Interviewer: What is the target?

Designer: It is the bacillibactin transport regulator from Sphingobacterium spiritivorum, or possibly one domain of it. The binder is an antibody Fv.

Interviewer: And where is the site?

Designer: On a largely helical surface with adjoining loops, where aromatic and aliphatic side chains lie among charged ones. Every structure here is computed, so each effect on binding is a prediction rather than a measurement.

Interviewer: The target sequence is: MVRAITGQSASNFIYQHLLAEAKSNLVQSDDTIAQIAARLRFSDQSYFGRFFRKHAGMTPAQFRQQHTQAI

The starting design is: VH: QVQLVQSGAEVKKPGASVKVSCKASGYNFRFFLINWVRQAPGQGLEWMGWIFPGIGETNYAQKVQGRVTMTADTSTSTAYMDLRSLRSDDTAVYYCARFPLTGAISPEFLKSVWGQGTTVTVSS VL: DIVMTQTPLSLSVTPGQPASISCKSSQSLLDSNGNTHFYWYLQKPGQPPQLLIYEVSNRASGVPDRFSGSGSGTDFTLKISRVEAEDVGIYYCMQDLNVPFTFGQGTKVEIK

Predicted starting complex, target first:
């Protein structure tokens, strides 16, 4: 049974899982932002960028740069 | 062309089990919930639970908790609902459905799709 | 559990006349992000349910503009400006804010 904890809906559960998959693709591959958006079934890169910024607080490019600097 | 296609009608005796299949096509099966909803003859819609196929996470309605198992096979894009210890009041049409997501940014997340329904009759 | 209460449960309408269906939830359907988890479905005879309205007032793809939704918080309304023969069926309100997801009892709309 899903527990609704502090405004977390089934939609938000799905968005958080999708965000985690997006983050994994950004860090673990050299795929373009457009390729990642297409793999995750966003109708275009603009929708993916807005989704990612809304849920992660930064752009996909910013996230990738931030998480690959530790090399 | 998002589509959900269900297995055929079943007739069962009380105490038996039924397993209904729901094959998805036209979208990435791993990223969307499959909800199961039933409708007894002449009655309204009753949500039974959902499965998230990407990780197999489930949520069941209290009324069927302990009697239901929902699974998904991502290699065939097929969800299953197994209802055990059947009773006459489990007689219903069983639907699988993908619901629209609230707060959707992308039109893909707003699609609503229902299977054609599977009639399960439980009679002694 | 969030209880969804529809009124009326049955409605007989002369073709071309308006119809209105009310749904009240036992608690607010507004989430912390400002989205309202409220939907209208139509189940035509012999068919699975189909989405009419999502998030209170947005028509789903292909839904005619004679259908409109309104409301907020706990009180919601579906209006059909001019009922046509193809609008016959059972209308359900639905929430997905909390599990279990719940539907209203349904409103049967038929032509008089």

How do we refer to residues?

Designer: H: marks the heavy chain, L: the light chain, and target residues have no prefix. Numbering runs sequentially along each chain, without an antibody scheme. Each mutant is made from, and compared with, the best design so far, which we call the template.

Interviewer: Take H:Glu108→Asp in CDR-H3, where the glutamate only grazes Arg41. What happens?

Designer: Predicted affinity increases, and this mutant becomes the template. The aspartate rests against Phe42 and Ser43, hydrogen bonding to both the backbone and side chain of Ser43. The charge is unchanged, so the likely advantage is reach: a shorter side chain puts the carboxylate where this target loop can meet it.

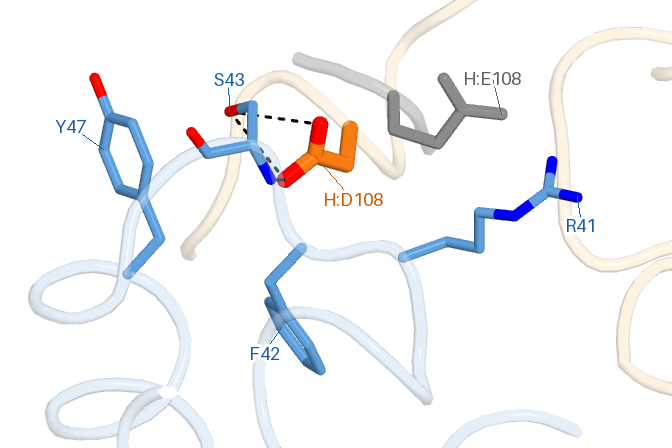
H:Glu108→Asp beside Arg41, Phe42, Ser43 and Tyr47, with the old side chain gray, the new one orange and the target's residues blue. Dashes in these pictures mark polar contacts in a single prediction; only those that persist from model to model count as bonds in the text.

Interviewer: In the same loop, H:Ile105 lies against Arg50 and Lys54. What about H:Ile105→Thr?

Designer: It scores above the template and is carried forward. Threonine keeps the contact with Lys54 and reaches Phe51, while neighboring H:Ser106 loses touch with Phe42. A smaller, partly polar side chain may settle more easily between an aromatic ring and charged neighbors.

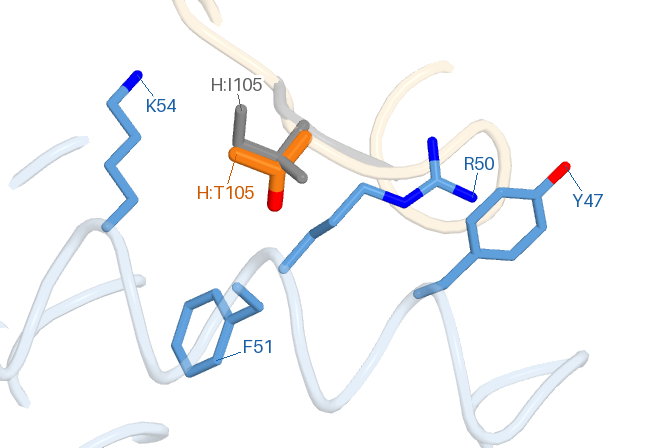
H:Ile105→Thr with the target's Tyr47, Arg50, Phe51 and Lys54.

Interviewer: H:Arg30, in CDR-H1, has only a faint contact with Glu21 in this template. How does H:Arg30→Ser fare?

Designer: The change is predicted to be harmful, so arginine stays. Serine makes no lasting contact with the target. Arginine forms a salt bridge with Glu21 in the starting model, which suggests that the opposite charges matter even when the contact looks marginal.

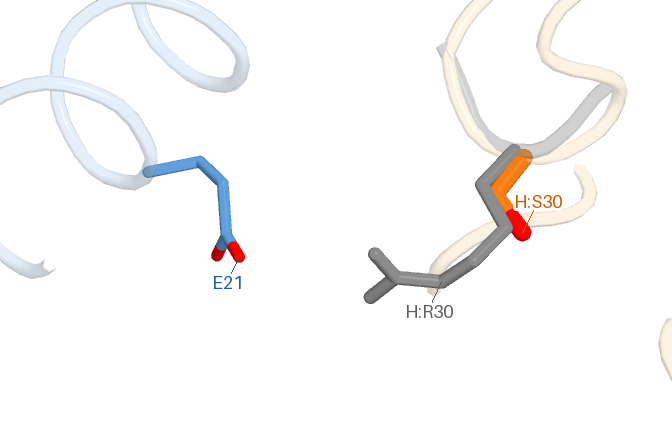
H:Arg30→Ser near the target's Glu21.

Interviewer: Back in CDR-H3, the backbone of H:Gly103 hydrogen bonds to Lys54. What does H:Gly103→Asp do?

Designer: It is predicted to be helpful and joins the template. Aspartate forms a salt bridge with Lys54, although the backbone of H:Ala104 loses its hydrogen bond to Tyr15. Giving the lysine a negative partner apparently outweighs that loss.

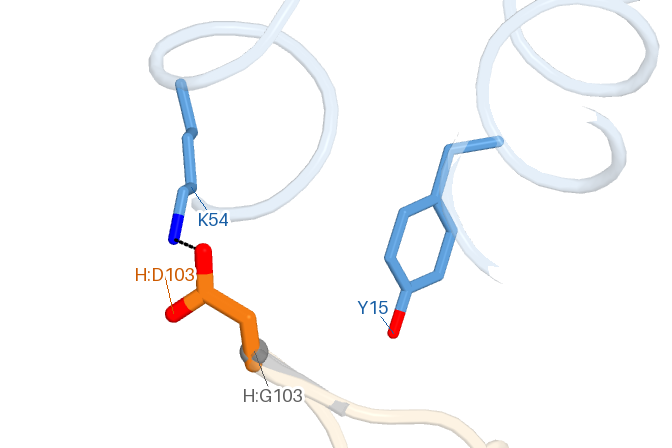
H:Gly103→Asp with the target's Tyr15 and Lys54.

Interviewer: H:Phe32 in CDR-H1 just brushes Ile14. And with H:Phe32→Tyr?

Designer: Predicted affinity is about the same, and the template is unchanged. Tyrosine touches Ile14 just as lightly, and its added hydroxyl seems to find no partner on the target.

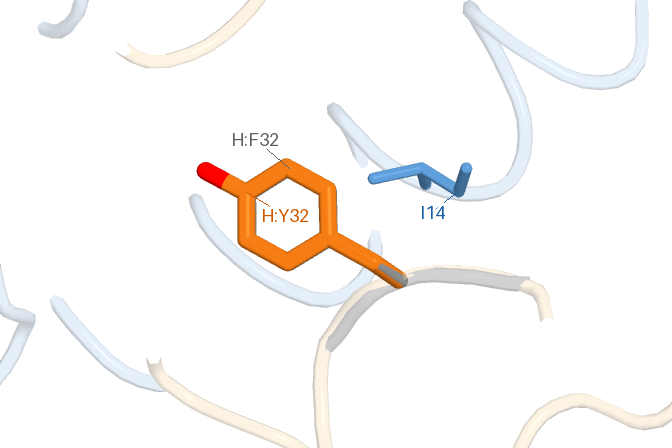
H:Phe32→Tyr next to the target's Ile14.

Interviewer: H:Phe109 in CDR-H3 sits against Tyr15, Leu18, Phe42 and Phe51. What comes of H:Phe109→Ala?

Designer: This mutant scores far below the template and is dropped. Alanine has no stable contact with the target. H:Asp108 also loses Phe42 and its hydrogen bond to the Ser43 side chain, and H:Thr105 loses a contact it makes with Arg50 in the template. The ring probably both fills a hydrophobic pocket and steadies the surrounding loop.

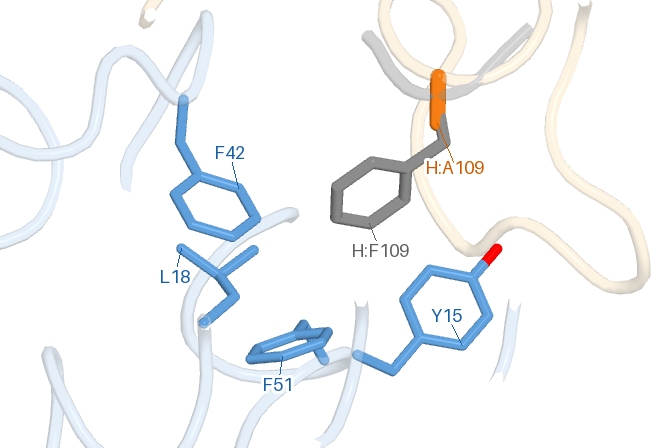
H:Phe109→Ala among the target's Tyr15, Leu18, Phe42 and Phe51.

Interviewer: And H:Phe109→Trp, putting a larger ring in the same cluster?

Designer: Predicted affinity decreases, so phenylalanine remains. Tryptophan touches the same residues, and hydrogen bonds appear from the H:Tyr27 backbone to Arg41 and from H:Asn28 to the Leu40 backbone. But H:Thr105 loses Arg50, and H:Asp108 loses Phe42 and its bond to the Ser43 backbone. The extra bulk may displace the loop. Phenylalanine seems to fit a pocket that alanine leaves empty and tryptophan crowds.

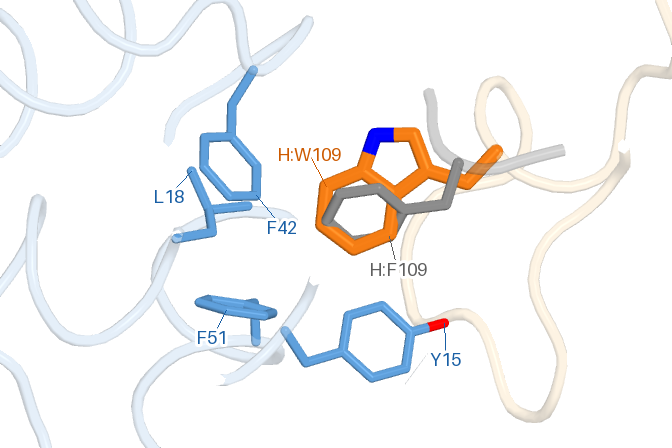
H:Phe109→Trp among the target's Tyr15, Leu18, Phe42 and Phe51.

Interviewer: H:Asp108 contacts Phe42 and hydrogen bonds to Ser43. What is the effect of H:Asp108→Ser?

Designer: It is predicted to be very harmful, and aspartate is kept. Serine merely skims Arg41, the bonds to Ser43 disappear, and H:Thr105 loses Arg50. Since glutamate also misses Ser43, neither charge nor shortness alone appears sufficient. The position seems to need a carboxylate at aspartate's length.

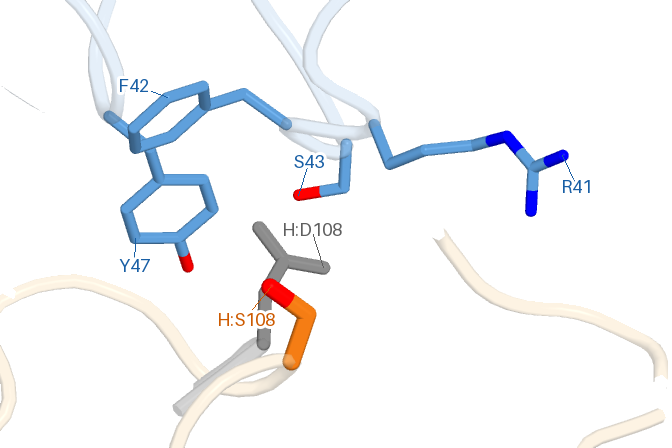
H:Asp108→Ser with the target's Arg41, Phe42, Ser43 and Tyr47.

Interviewer: In CDR-H1, H:Gly26 makes only glancing contact with Arg41. How about H:Gly26→Ser?

Designer: The change is predicted to be harmless but brings no clear gain, so it is not adopted. Serine is equally marginal against Arg41, suggesting that this edge of the interface has room for a small side chain but little use for it.

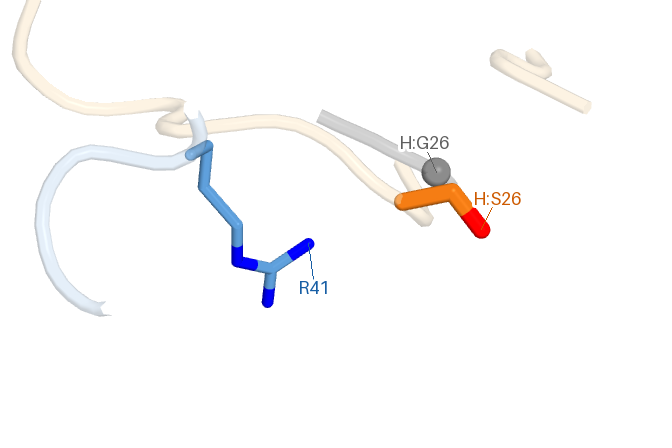
H:Gly26→Ser near the target's Arg41.

Interviewer: H:Thr105 now touches Arg50, Phe51 and Lys54. Where does H:Thr105→Leu land?

Designer: It scores below the template, which keeps threonine. Leucine contacts Arg50 and Lys54 but misses Phe51, just as the original isoleucine does. Both larger, purely hydrophobic residues are less favored, so compactness or the hydroxyl may be what counts. These mutants cannot separate the two.

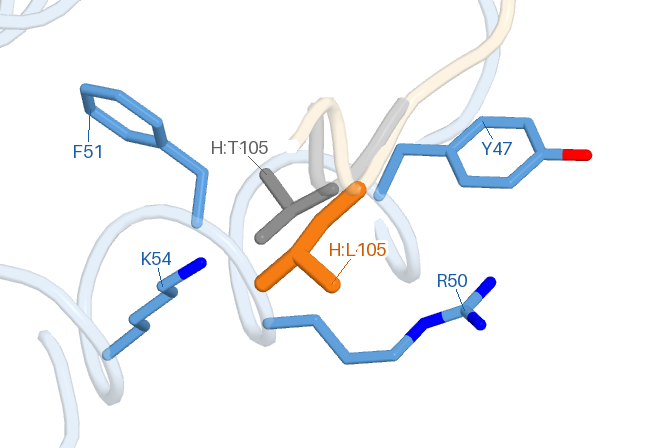
H:Thr105→Leu with the target's Tyr47, Arg50, Phe51 and Lys54.

Interviewer: Its neighbor H:Ser106 rests on Tyr47. What follows from H:Ser106→Leu?

Designer: Predicted affinity decreases sharply, and serine stays. Leucine does reach Phe42 and Phe51 as well as Tyr47. The CDR-H1 hydrogen bonds seen with tryptophan at H:109 appear again, along with one from the H:Asp103 backbone to Lys54. However, H:Thr105 loses Arg50 and Phe51, and H:Asp108 loses Phe42. Leucine probably takes up space its neighbors need, so its added contacts come at their expense.

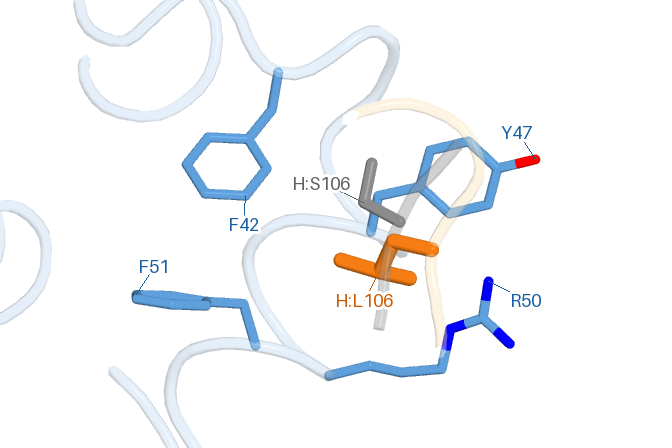
H:Ser106→Leu with the target's Phe42, Tyr47, Arg50 and Phe51.

Interviewer: On the light chain, L:His37 in CDR-L1 hardly touches Ser9. What does L:His37→Gln give?

Designer: A mutant that scores far below the template and is set aside. Glutamine makes no persistent target contact, but losing so light a touch does not explain a drop this large. Histidine might help support the neighboring loops, though that is conjecture.

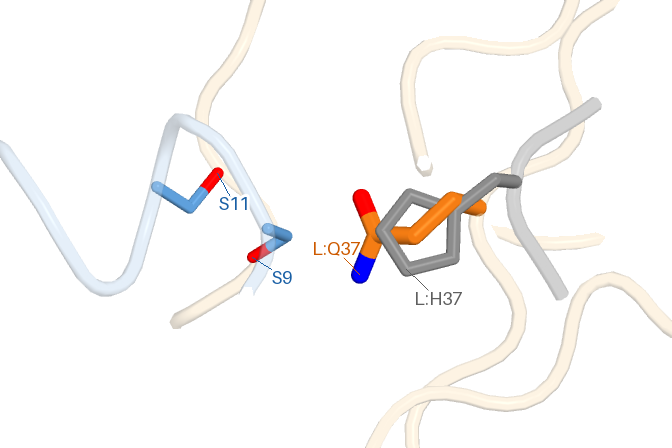
L:His37→Gln near the target's Ser9 and Ser11.

Interviewer: H:Leu101 in CDR-H3 nestles against Ser11, Ile14 and Tyr15. What about H:Leu101→Arg?

Designer: That is predicted to be severely harmful, so leucine is retained. The mutant's position on the target is too uncertain to describe new contacts. A plausible reason is that a long, charged side chain suits this mostly nonpolar patch poorly, since burying a charge without a partner is costly.

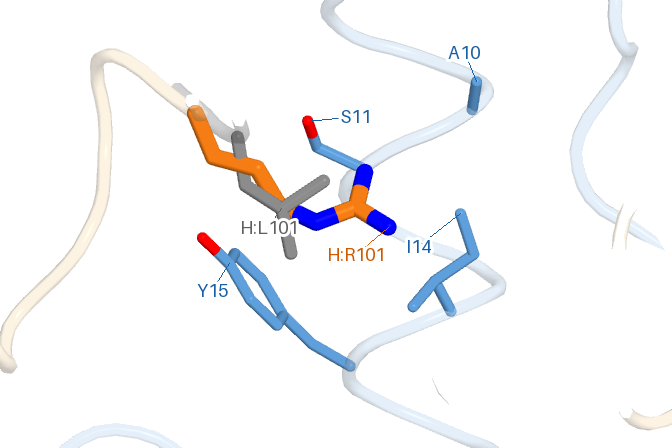
H:Leu101→Arg with the target's Ala10, Ser11, Ile14 and Tyr15.

Interviewer: H:Phe31 in CDR-H1 lies across His17, Leu18 and Glu21. How does H:Phe31→Leu compare?

Designer: Predicted affinity decreases, leaving the template as it is. Leucine touches the same residues, while H:Asn28 loses its contact with Arg41. A flat ring probably covers this face of the helix better than a smaller aliphatic side chain.

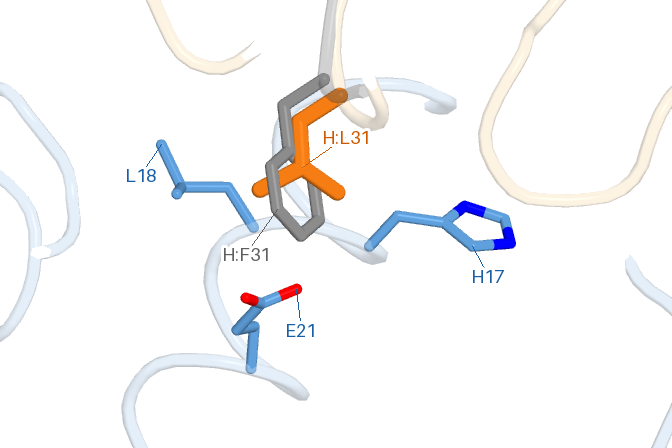
H:Phe31→Leu against the target's His17, Leu18 and Glu21.

Interviewer: And H:Phe31→Ile, on that same stretch of helix?

Designer: It also scores below the template and is not kept. Isoleucine contacts only Leu18, perhaps because branching near the backbone limits its reach. With leucine, it suggests that hydrophobicity alone does not replace the ring's breadth.

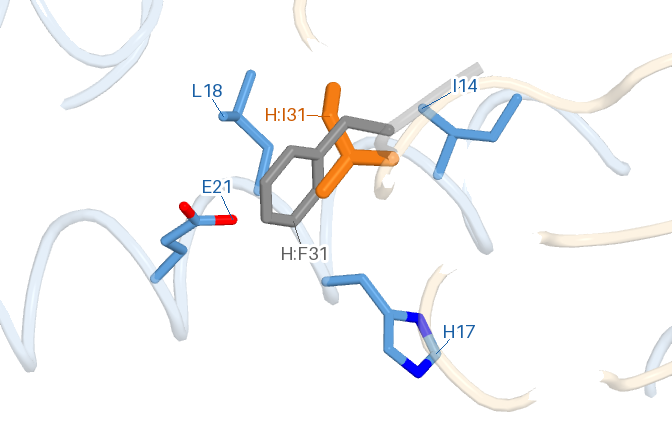
H:Phe31→Ile with the target's Ile14, His17, Leu18 and Glu21.

Interviewer: Which design comes out best overall?

Designer: The one carrying H:Glu108→Asp, H:Ile105→Thr and H:Gly103→Asp, all in CDR-H3. It scores far above the starting design, and its interface is predicted with confidence.

Its sequence is: VH: QVQLVQSGAEVKKPGASVKVSCKASGYNFRFFLINWVRQAPGQGLEWMGWIFPGIGETNYAQKVQGRVTMTADTSTSTAYMDLRSLRSDDTAVYYCARFPLTDATSPDFLKSVWGQGTTVTVSS VL: DIVMTQTPLSLSVTPGQPASISCKSSQSLLDSNGNTHFYWYLQKPGQPPQLLIYEVSNRASGVPDRFSGSGSGTDFTLKISRVEAEDVGIYYCMQDLNVPFTFGQGTKVEIK

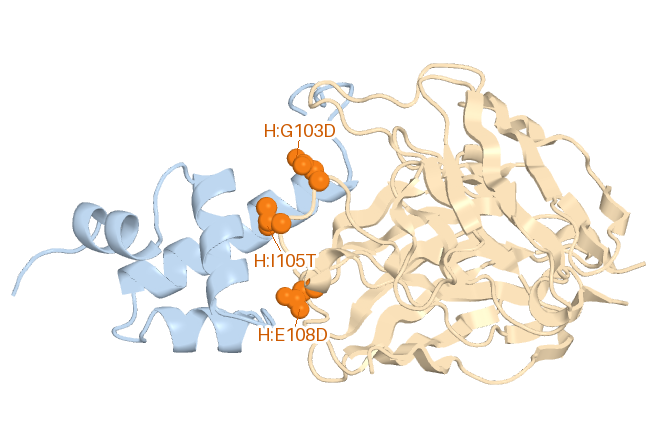
The whole final complex, with the target pale blue, the binder pale orange and the side chains that differ from the start as orange spheres.

Interviewer: So what does this target want from a binder?

Designer: The predictions favor a heavy-chain interface with closely fitted hydrophobic residues: H:Phe109 among Tyr15, Leu18, Phe42 and Phe51, H:Leu101 against Ile14 and Tyr15, and H:Phe31 across His17 and Leu18. H:Phe52 on Phe13, Ile14 and His17, and H:Pro107 on Tyr47, add to the modeled interface but are untested.

Around these, they favor well-placed charges, with H:Asp108 bonding to Ser43, H:Asp103 pairing with Lys54 and H:Arg30 with Glu21. They also favor small polar residues at H:105 and H:106, and keeping L:His37 despite its slight contact.

They argue against a positive charge at H:101, a smaller or larger residue at H:109, an aliphatic replacement at H:31, and added bulk at H:105 or H:106. Along CDR-H3, a side chain that fits and leaves its neighbors in place is predicted to do better than one that simply touches more of the target.